# Designing an antibody Fv against TrpR protein YerC/YecD

The target is the TrpR protein YerC/YecD from Coriobacteriales.

Target sequence: MSCPWRRAGRMARSASERIGSADAERLYRAVGLVSDPFEARAFLQDLLSPKEVEELARRLRVATMLRDGASYLEVSRQTGASSTTVSRVSKCLNGEAGGYRRVLARMDGE

Starting Fv, with VH and VL each numbered sequentially: VH: EVQLVESGGGLVQPGGSLRLSCAASGYTISSRYTHWVRQAPGKGLEWVGYNHLKTGSTNYNEKFKGRFTISSDKSKNTAYLQMNSLRAEDTAVYYCSRADMGRGFSYWGQGTLVTVSS VL: DIQMTQSPSSLSASVGDRVTITCRASQAIIHTLAWYQQKPGKAPKLLIYSASNLQTGVPSRFSGSGSGTDFTLTISSLQPEDFATYYCQEAYSLPSTFGQGTKVEIK

Modelled complex:
């Protein structure tokens, strides 16, 4: 099934609900223009709070451990992720978009 | 193509030792969890343990603790199952398998038979 | 440790039959359940992962359902190549455990 990205009820109302799909596409394009880790750090630190960086890093570690073959419980214990988070990341890892799979393969030289 | 090929099975006496090999191709064995699963003749599947060389993580079914050791050699792209103090009940086909993607065991070798008999 | 109990241990069926196999976990495993097919002299083959997702190359007549503790594998129209032994496996914890197997035989 599709990758569940959005969390029901936690999405804060942005500036009068005026942020739409065109703004999201602009974000994707901006991320795609980042060319090295120093530039990525600068951009992400400006864009995200420390808590948001932590959560995204947790999701990436969950995806990495699952890709490598760790059990659900091992992933949850080592990352602190809830079972809901692990399940959602697993669906995305196995989903049609392939974002985790492509990026993780490039990071590890596969 | 991802492939796993077990070898090293054979006949051994009770109390003896044997080392099984699992040669991997199509991927780097050190980056993935490698599991061992065994099947006694006419019986079901039993998990033995795993090794993940990249992180040094290793875990065993308590049933085999102290007798079996799982390791890997990155330079040979091969995983090993060292079996000591073997008993008749260890007679089984031993498989290696790669678990990944949160899917359980996606890739299996053909198995290698270990027979423990006097 | 999590115990996996399959039912039935064996069944006889004819080509074209609908076959249902169940698997019960001794504690909740969410949907971290896999189903395998094994033919004599061969390694197991992954059919279903995460309770309901078909592995690449597996015919659509196979389907899985369930979550928590109760899981089902269904073959909607049994084919001659489907006579085999089927195992469930929890992928939630360690040690990872398999059900005892279900042998599907020709009637």
């Amino acid at each position: 099934m599709s990758c569940p990205w959005r969390r029901a009820g936690r999405m804060a109302r942005s500036a009068s609900e005026r942020i739409g799909s065109a703004d999201a596409e602009r974000l994707y394009r901006a991320v795609g223009l980042v060319s090295d880790p120093f530039e990525a750090r600068a951009f992400l630190q400006d864009l995200l709070s420390p808590k948001e960086v932590e959560e995204l890093a947790r999701r990436l570690r969950v995806a990495t451990m699952l890709r490598d073959g760790a059990s659900y419980l091992e992933v949850s214990r080592q990352t602190g992720a809830s079972s809901t988070t692990v399940s959602r990341v697993s669906k995305c890892l196995n989903g049609e978009a392939g974002g985790y799979r492509r990026v993780l393969a490039r990071m590890d030289g596969e | 193509e991802v492939q796993l090929v077990e070898s090293g099975g054979g006949l051994v006496q009770p109390g003896g030792s044997l080392r099984l090999s699992c040669a991997a191709s199509g991927y780097t064995i050190s980056s993935r969890y490698t599991h061992w699963v065994r099947q006694a003749p006419g019986k079901g599947l039993e998990w033995v343990g795993y090794n993940h060389l990249k992180t040094g993580s290793t875990n065993y079914n308590e049933k085999f603790k102290g007798r079996f050791t799982i390791s890997s050699d990155k330079s040979k792209n091969t995983a090993y199952l060292q079996m000591n103090s073997l008993r008749a009940e260890d007679t089984a086909v031993y498989y290696c398998s790669r678990a990944d993607m949160g899917r359980g065991f996606s890739y299996w070798g053909q198995g290698t038979l270990v027979t423990v008999s006097s | 440790d999590i115990q996996m109990t399959q039912s039935p241990s064996s069944l006889s069926a004819s080509v074209g039959d609908r076959v249902t196999i169940t698997c019960r976990a001794s504690q909740a495993i969410i949907h971290t359940l896999a189903w395998y097919q094994q033919k004599p002299g061969k390694a197991p083959k992954l059919l279903i992962y995460s309770a309901s997702n078909l592995q690449t190359g597996v015919p659509s007549r196979f389907s899985g359902s369930g979550s928590g503790t109760d899981f089902t594998l269904t073959i909607s129209s049994l084919q001659p190549e489907d006579f085999a032994t089927y195992y469930c496996q929890e992928a939630y914890s360690l040690p990872s455990t398999f059900g005892q197997g279900t042998k599907v035989e020709i009637k």

Every structure and binding outcome described here comes from computational prediction, not from measurement.

## The VL CDR3 loop and VH CDR1

Does VL Y92R hurt binding?

Yes, it is predicted to. The tyrosine rests against target Y72, and its backbone hydrogen-bonds to the backbones of target Y72 and L73. With arginine, the Fv cannot be placed reliably on the target. A flexible, charged side chain may be a poor substitute for a ring beside another ring. The starting design is kept.

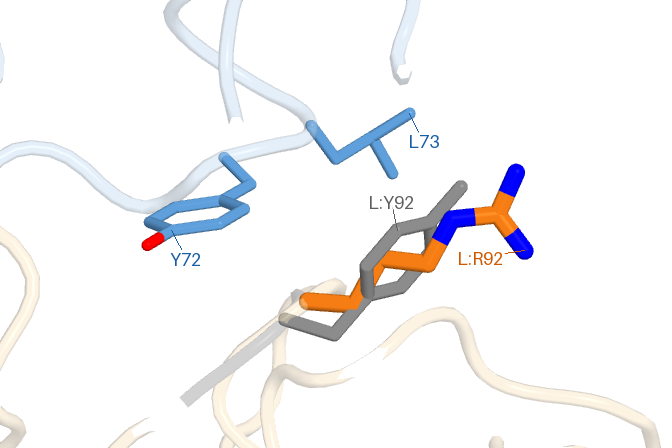
VL Y92R is shown with target Y72 and L73, with the old side chain in gray, the new one in orange and the target residues in blue. The close-ups each come from a single predicted structure, whose polar contacts are dashed; the discussion ignores those that don't recur across predictions.

True or false: relative to the starting design, VL A91N would favor binding.

False; predicted binding is about the same. Alanine and asparagine both only graze target S71 and Y72. VL H31 gains packing against target Y72, but to no evident benefit, so this step is not carried forward.

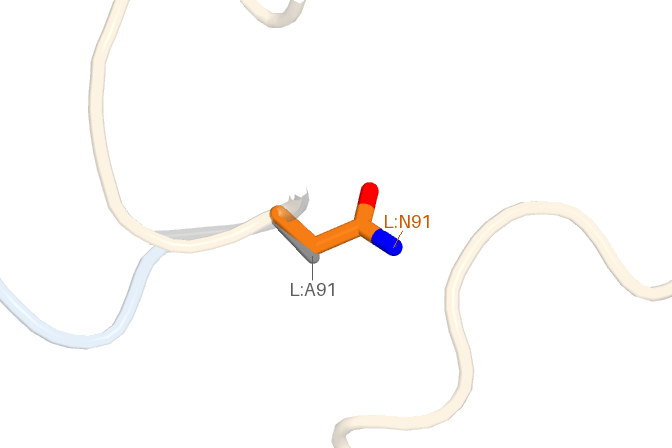
VL A91N is shown, with no target residue near enough to draw.

Is the variant with VH S31G and VL S93G a tighter or a looser binder?

Looser, by prediction. VH S31 only brushes target D68, while VL S93 packs against target L73. With both glycines, no dependable binding arrangement emerges. Lost packing or floppier loops could be responsible, but the two replacements cannot be judged separately. Both serines stay.

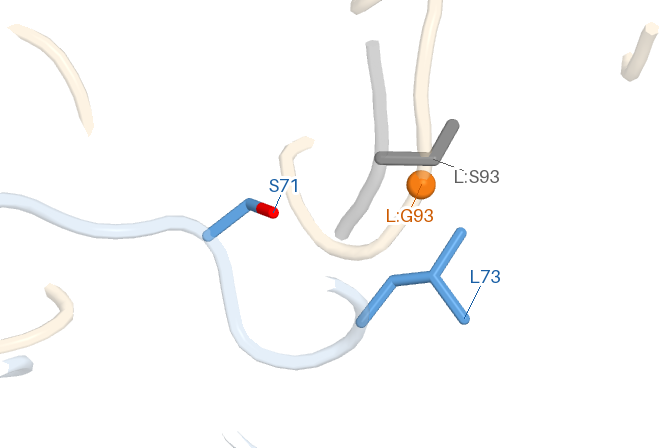
VL S93G is shown with target S71 and L73.

## VH CDR2 and the VL loops

Does VH H52F hurt binding?

No, it is predicted to help, and it joins the best design so far. Both rings pack against target D68, so the contact at this position does not explain the gain. Elsewhere, VH R32 now packs against target R67 and hydrogen-bonds to its backbone. The larger, nonpolar ring may help seat the neighboring loop.

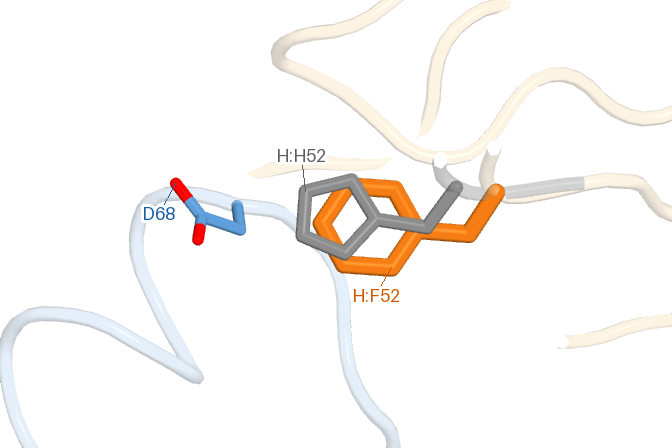
VH H52F is shown with target D68.

True or false: relative to the best design so far, VL H31E would favor binding.

True in the model, and the replacement is kept. The histidine hydrogen-bonds to target S87 in the starting design, but has no lasting contact once VH F52 is present. Glutamate hydrogen-bonds to target Y72 and S87, and VH M101 gains a backbone hydrogen bond with target R67. A carboxylate is a good acceptor for tyrosine and serine hydroxyls, which probably explains why it suits this patch.

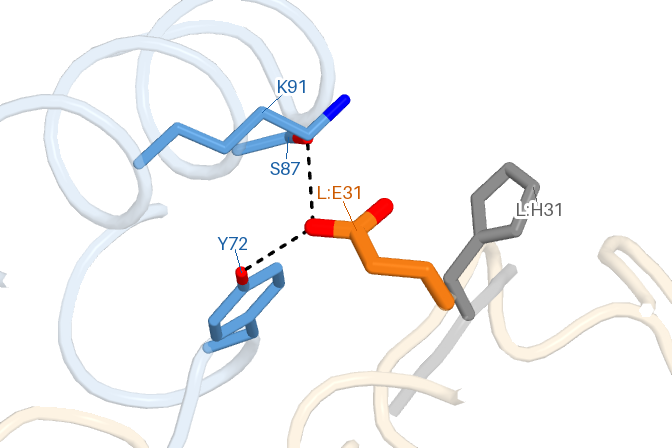
VL H31E is shown with target Y72, S87 and K91.

Do VL I30V and VL L94E together make a tighter or a looser binder?

A looser one is predicted, so neither is kept. VL I30 lies against target Y72 and S83, whereas the shorter valine lies against target S87. VL L94 hardly reaches target S71, whereas glutamate hydrogen-bonds to it, packs against it and target L73, and forms a salt bridge with target R77.

The VH contacts shift too. VH R32 takes over the salt bridge to target D68 from VH K54, and VH Y50 and S57 gain hydrogen bonds, while VH M101 loses its backbone bond with target R67. These contacts do not clearly explain the decline, but they show that new polar contacts need not improve a design.

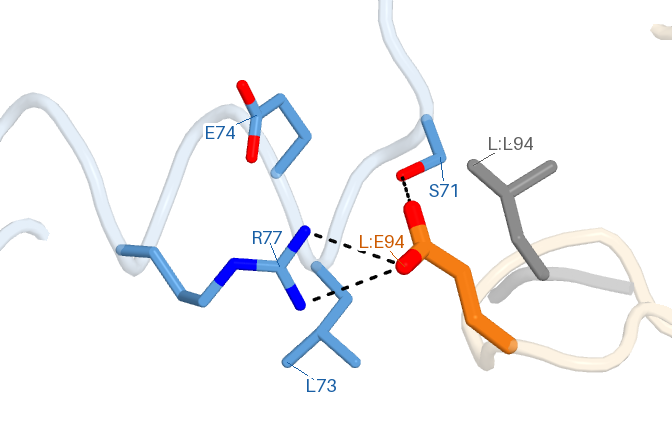
VL L94E is shown with target S71, L73, E74 and R77.

## Around target residues L66 to E74

Does VH G102Q hurt binding?

Yes, predicted binding falls sharply. The glycine makes a backbone-to-backbone hydrogen bond with target L66. Glutamine loses it, instead packing against target L66 and Y72 and bonding to the backbone of target A70. Having no side chain probably lets glycine bring the two main chains close together, and it stays.

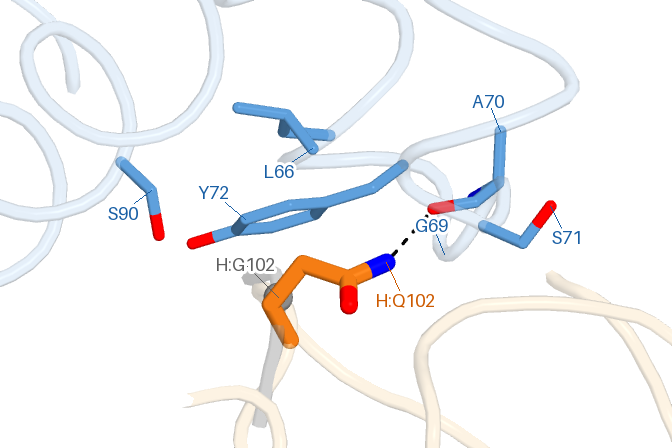
VH G102Q is shown with target L66, G69, A70, S71, Y72 and S90.

True or false: VL E31R would favor binding.

False; it is expected to disfavor binding. The glutamate's hydrogen bonds to target Y72 and S87 disappear, and arginine finds no stable partner. Its side chain cannot accept hydrogen bonds as a carboxylate does, and its positive charge may be unwelcome near target K91. Glutamate remains.

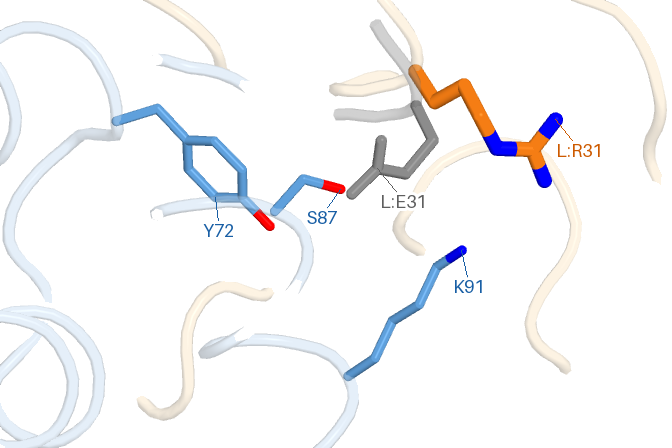
VL E31R is shown with target Y72, S87 and K91.

Relative to the best design so far, is the variant with VH Y33L and VL A91D tighter or looser?

Far looser, as computed, and both replacements are dropped. VH Y33 lies across target D68, G69, A70 and E74, with a backbone hydrogen bond to D68 and a side-chain one to E74. VL A91 only skims target S71 and Y72. The variant has no trustworthy modelled position on the target. Losing the broad ring could be costly, as could placing a charge at the sheltered alanine site, but this step does not separate them.

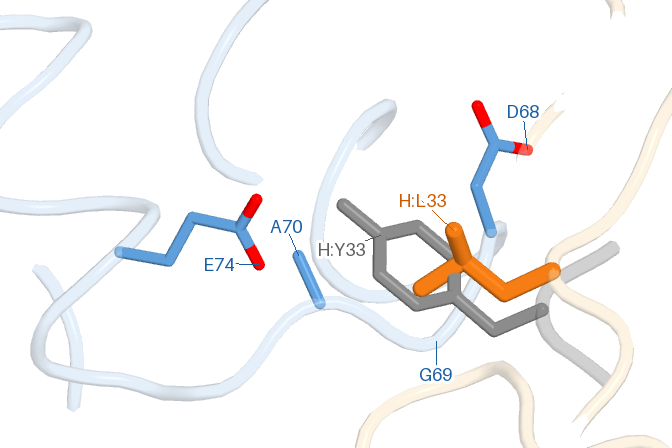
VH Y33L is shown with target D68, G69, A70 and E74.

Does VH Y33F hurt binding?

Yes, modelled binding weakens. Phenylalanine keeps the backbone bond with target D68 and the packing against target D68, G69 and A70, but loses contact with target E74. The bonds from VH M101 to the target R67 backbone and from VL E31 to target Y72 also go. Since only a hydroxyl is removed, its hydrogen bond to the target's glutamate appears to matter. Tyrosine is retained.

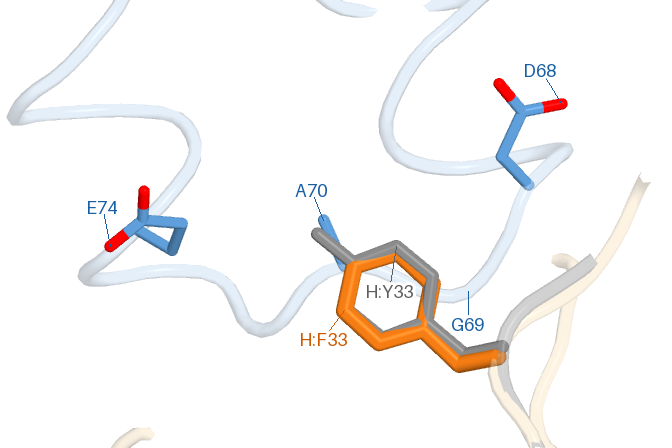
VH Y33F is shown with target D68, G69, A70 and E74.

## The VH CDR3 loop and its surroundings

True or false: VH F105P together with VL A91N would favor binding.

True, according to the prediction, and both enter the best design so far. Neither phenylalanine nor proline at VH 105 holds a contact with the target, and VL 91 still only grazes target S71 and Y72, so direct contacts do not explain the gain. Proline may restrain the loop in a useful shape. However, VL A91N made little difference on an earlier design and VH F105P is untested alone, so the credit belongs to the pair.

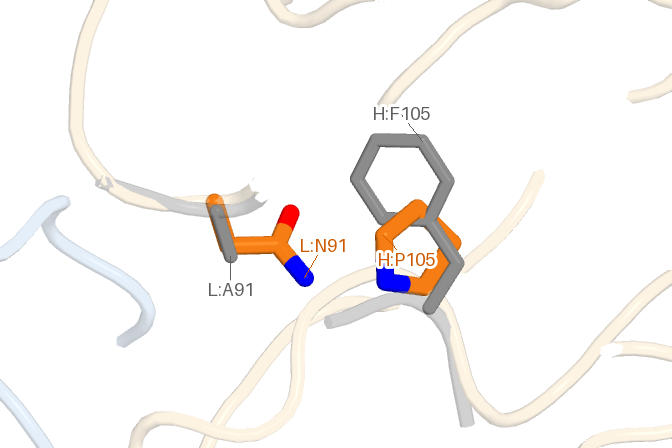
VL A91N and VH F105P are shown, with no target residue near enough to draw.

Is the VH R103N variant a tighter or a looser binder?

It is predicted to be much looser. Arginine hydrogen-bonds to target N94, which the shorter asparagine scarcely reaches. Across the interface, VL E31 loses its bond and packing with target Y72, and VL I30 leaves target S83. New contacts from VL N91 to the target Y72 backbone and from VL Y92 to target L73 do not compensate. Reach seems important here, and arginine stays.

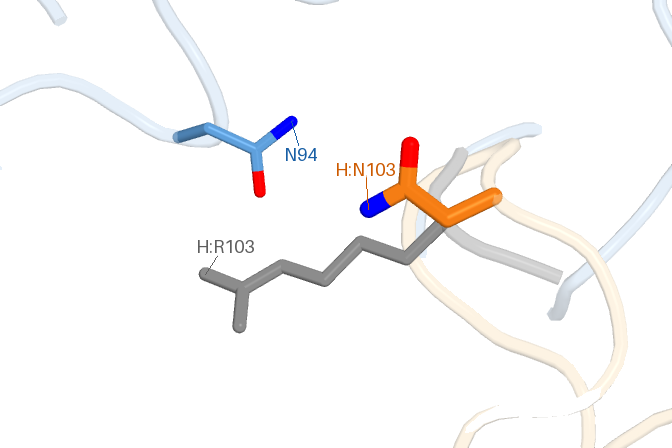
VH R103N is shown with target N94.

Does VH S106A hurt binding?

No, computed binding is essentially unchanged. Neither serine nor alanine steadily engages the target. VH R32 loses its hydrogen bond to the backbone of target R67, with little apparent effect. The replacement is not carried forward.

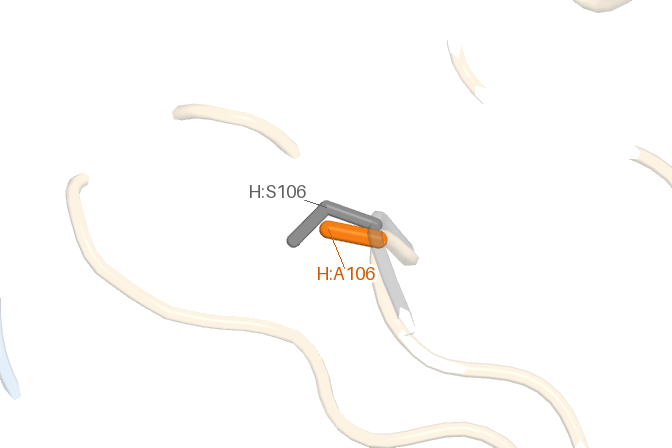
VH S106A is shown, with no target residue close enough to appear.

True or false: VH A99Y together with VH M101H would favor binding.

False; the pair is predicted to disfavor binding strongly and is discarded. VH A99 lightly touches target D68 and G69, and tyrosine packs against G69. Histidine at VH 101 preserves the methionine's backbone hydrogen bonds and its packing against target R67, but loses the packing against target L93 and R101. VL E31 also trades its contacts with target Y72 for a salt bridge with target K91. Flexible, nonpolar methionine may fit this surface better than a polar ring, though the bulky tyrosine could equally be at fault.

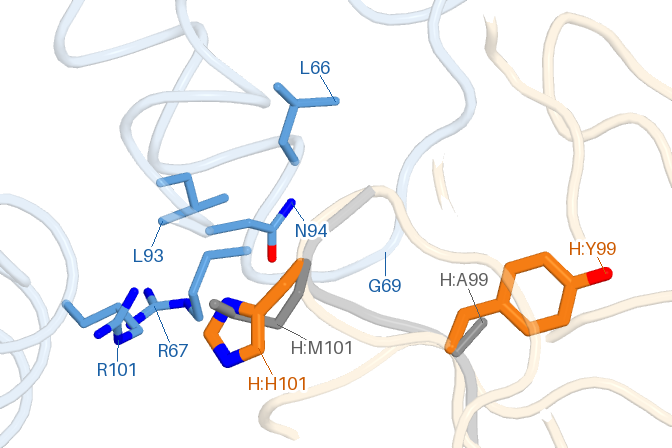
VH M101H and VH A99Y are shown with target L66, R67, G69, L93, N94 and R101.

Does VH R103M give a tighter or a looser binder than the best design so far?

Looser, in the model. Methionine is long, but it only brushes target N94 and loses the hydrogen bond. VL E31 also stops packing against target Y72. Taken with the asparagine result, this suggests that the position needs both length and a hydrogen-bond donor. Arginine has both and is kept.

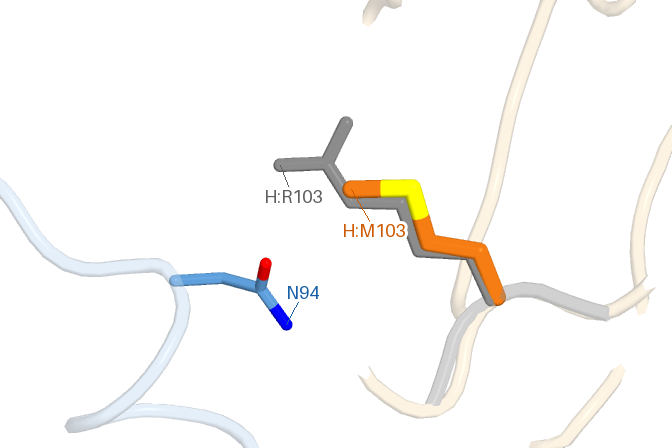
VH R103M is shown with target N94.

## The side chains facing target Y72 and D68

Does VL Y92F hurt binding?

No, expected binding is about the same. Phenylalanine reproduces the tyrosine's packing against target Y72 and its backbone hydrogen bond with target L73. The ring seems to be what counts here, in contrast to VH 33, where the hydroxyl has a partner. With no gain, tyrosine remains.

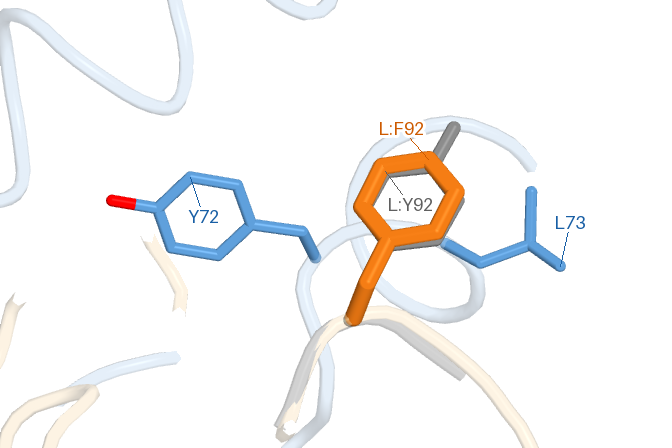
VL Y92F is shown with target Y72 and L73.

True or false: VH F52Y together with VL E31D would favor binding.

False; predicted binding declines, and neither is kept. Tyrosine at VH 52 retains the packing against target D68 and adds a hydrogen bond to it. VH R32 gains a salt bridge with that aspartate but loses its bond to the target R67 backbone. At VL 31, aspartate forms a salt bridge with target K91 in place of glutamate's contacts with target Y72 and S87. Aspartate may be too short to span those hydroxyls, although either replacement could cause the loss.

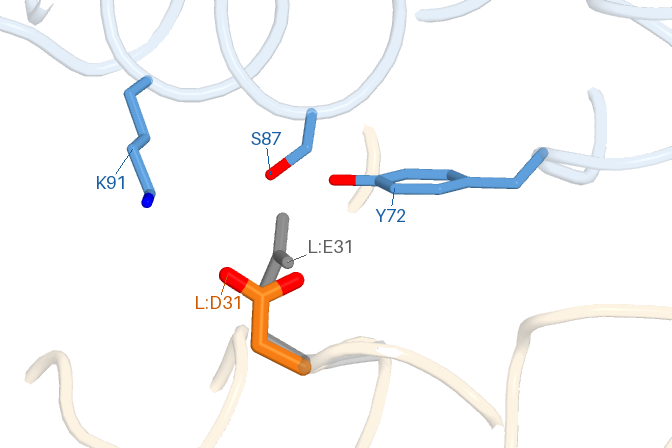
VL E31D is shown with target Y72, S87 and K91.

## The whole interface

The best design overall carries VH H52F, VH F105P, VL H31E and VL A91N. It is predicted to bind far better than the starting design, and its interface is modelled with confidence.

Final sequence: VH: EVQLVESGGGLVQPGGSLRLSCAASGYTISSRYTHWVRQAPGKGLEWVGYNFLKTGSTNYNEKFKGRFTISSDKSKNTAYLQMNSLRAEDTAVYYCSRADMGRGPSYWGQGTLVTVSS VL: DIQMTQSPSSLSASVGDRVTITCRASQAIIETLAWYQQKPGKAPKLLIYSASNLQTGVPSRFSGSGSGTDFTLTISSLQPEDFATYYCQENYSLPSTFGQGTKVEIK

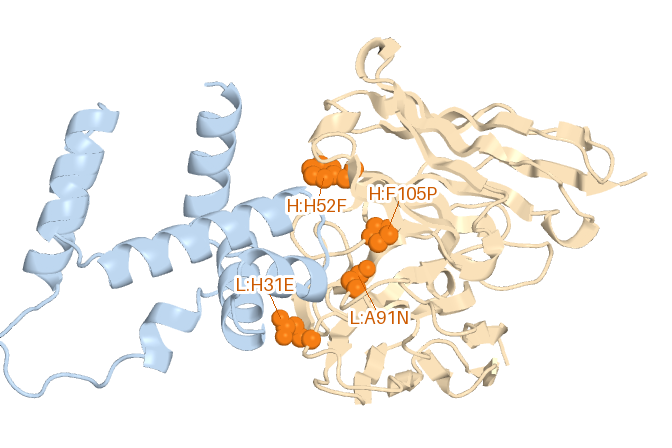
The final complex is shown with the target in pale blue, the binder in pale orange and the side chains that differ from the start as orange spheres.

What does this target want from a binder?

The predictions favor close backbone pairing with target L66, R67 and D68, supplied by VH M101, G102 and Y33. They favor glycine at VH 102, a tyrosine at VH 33 whose hydroxyl reaches target E74, and a long donor such as arginine at VH 103 for target N94. Phenylalanine is preferred to histidine at VH 52. Methionine at VH 101, and proline at VH 105 alongside VL N91, are supported only by paired replacements.

Around target Y72, the predictions favor an aromatic ring at VL 92, with or without a hydroxyl, and a glutamate at VL 31 that also bonds to target S87. They disfavor arginine at either position, glutamine's bulk at VH 102, and replacements that give up the hydrogen bonds from VH Y33 and R103. They also caution against trading established contacts for new salt bridges, since the variants that do so are all predicted to bind less well.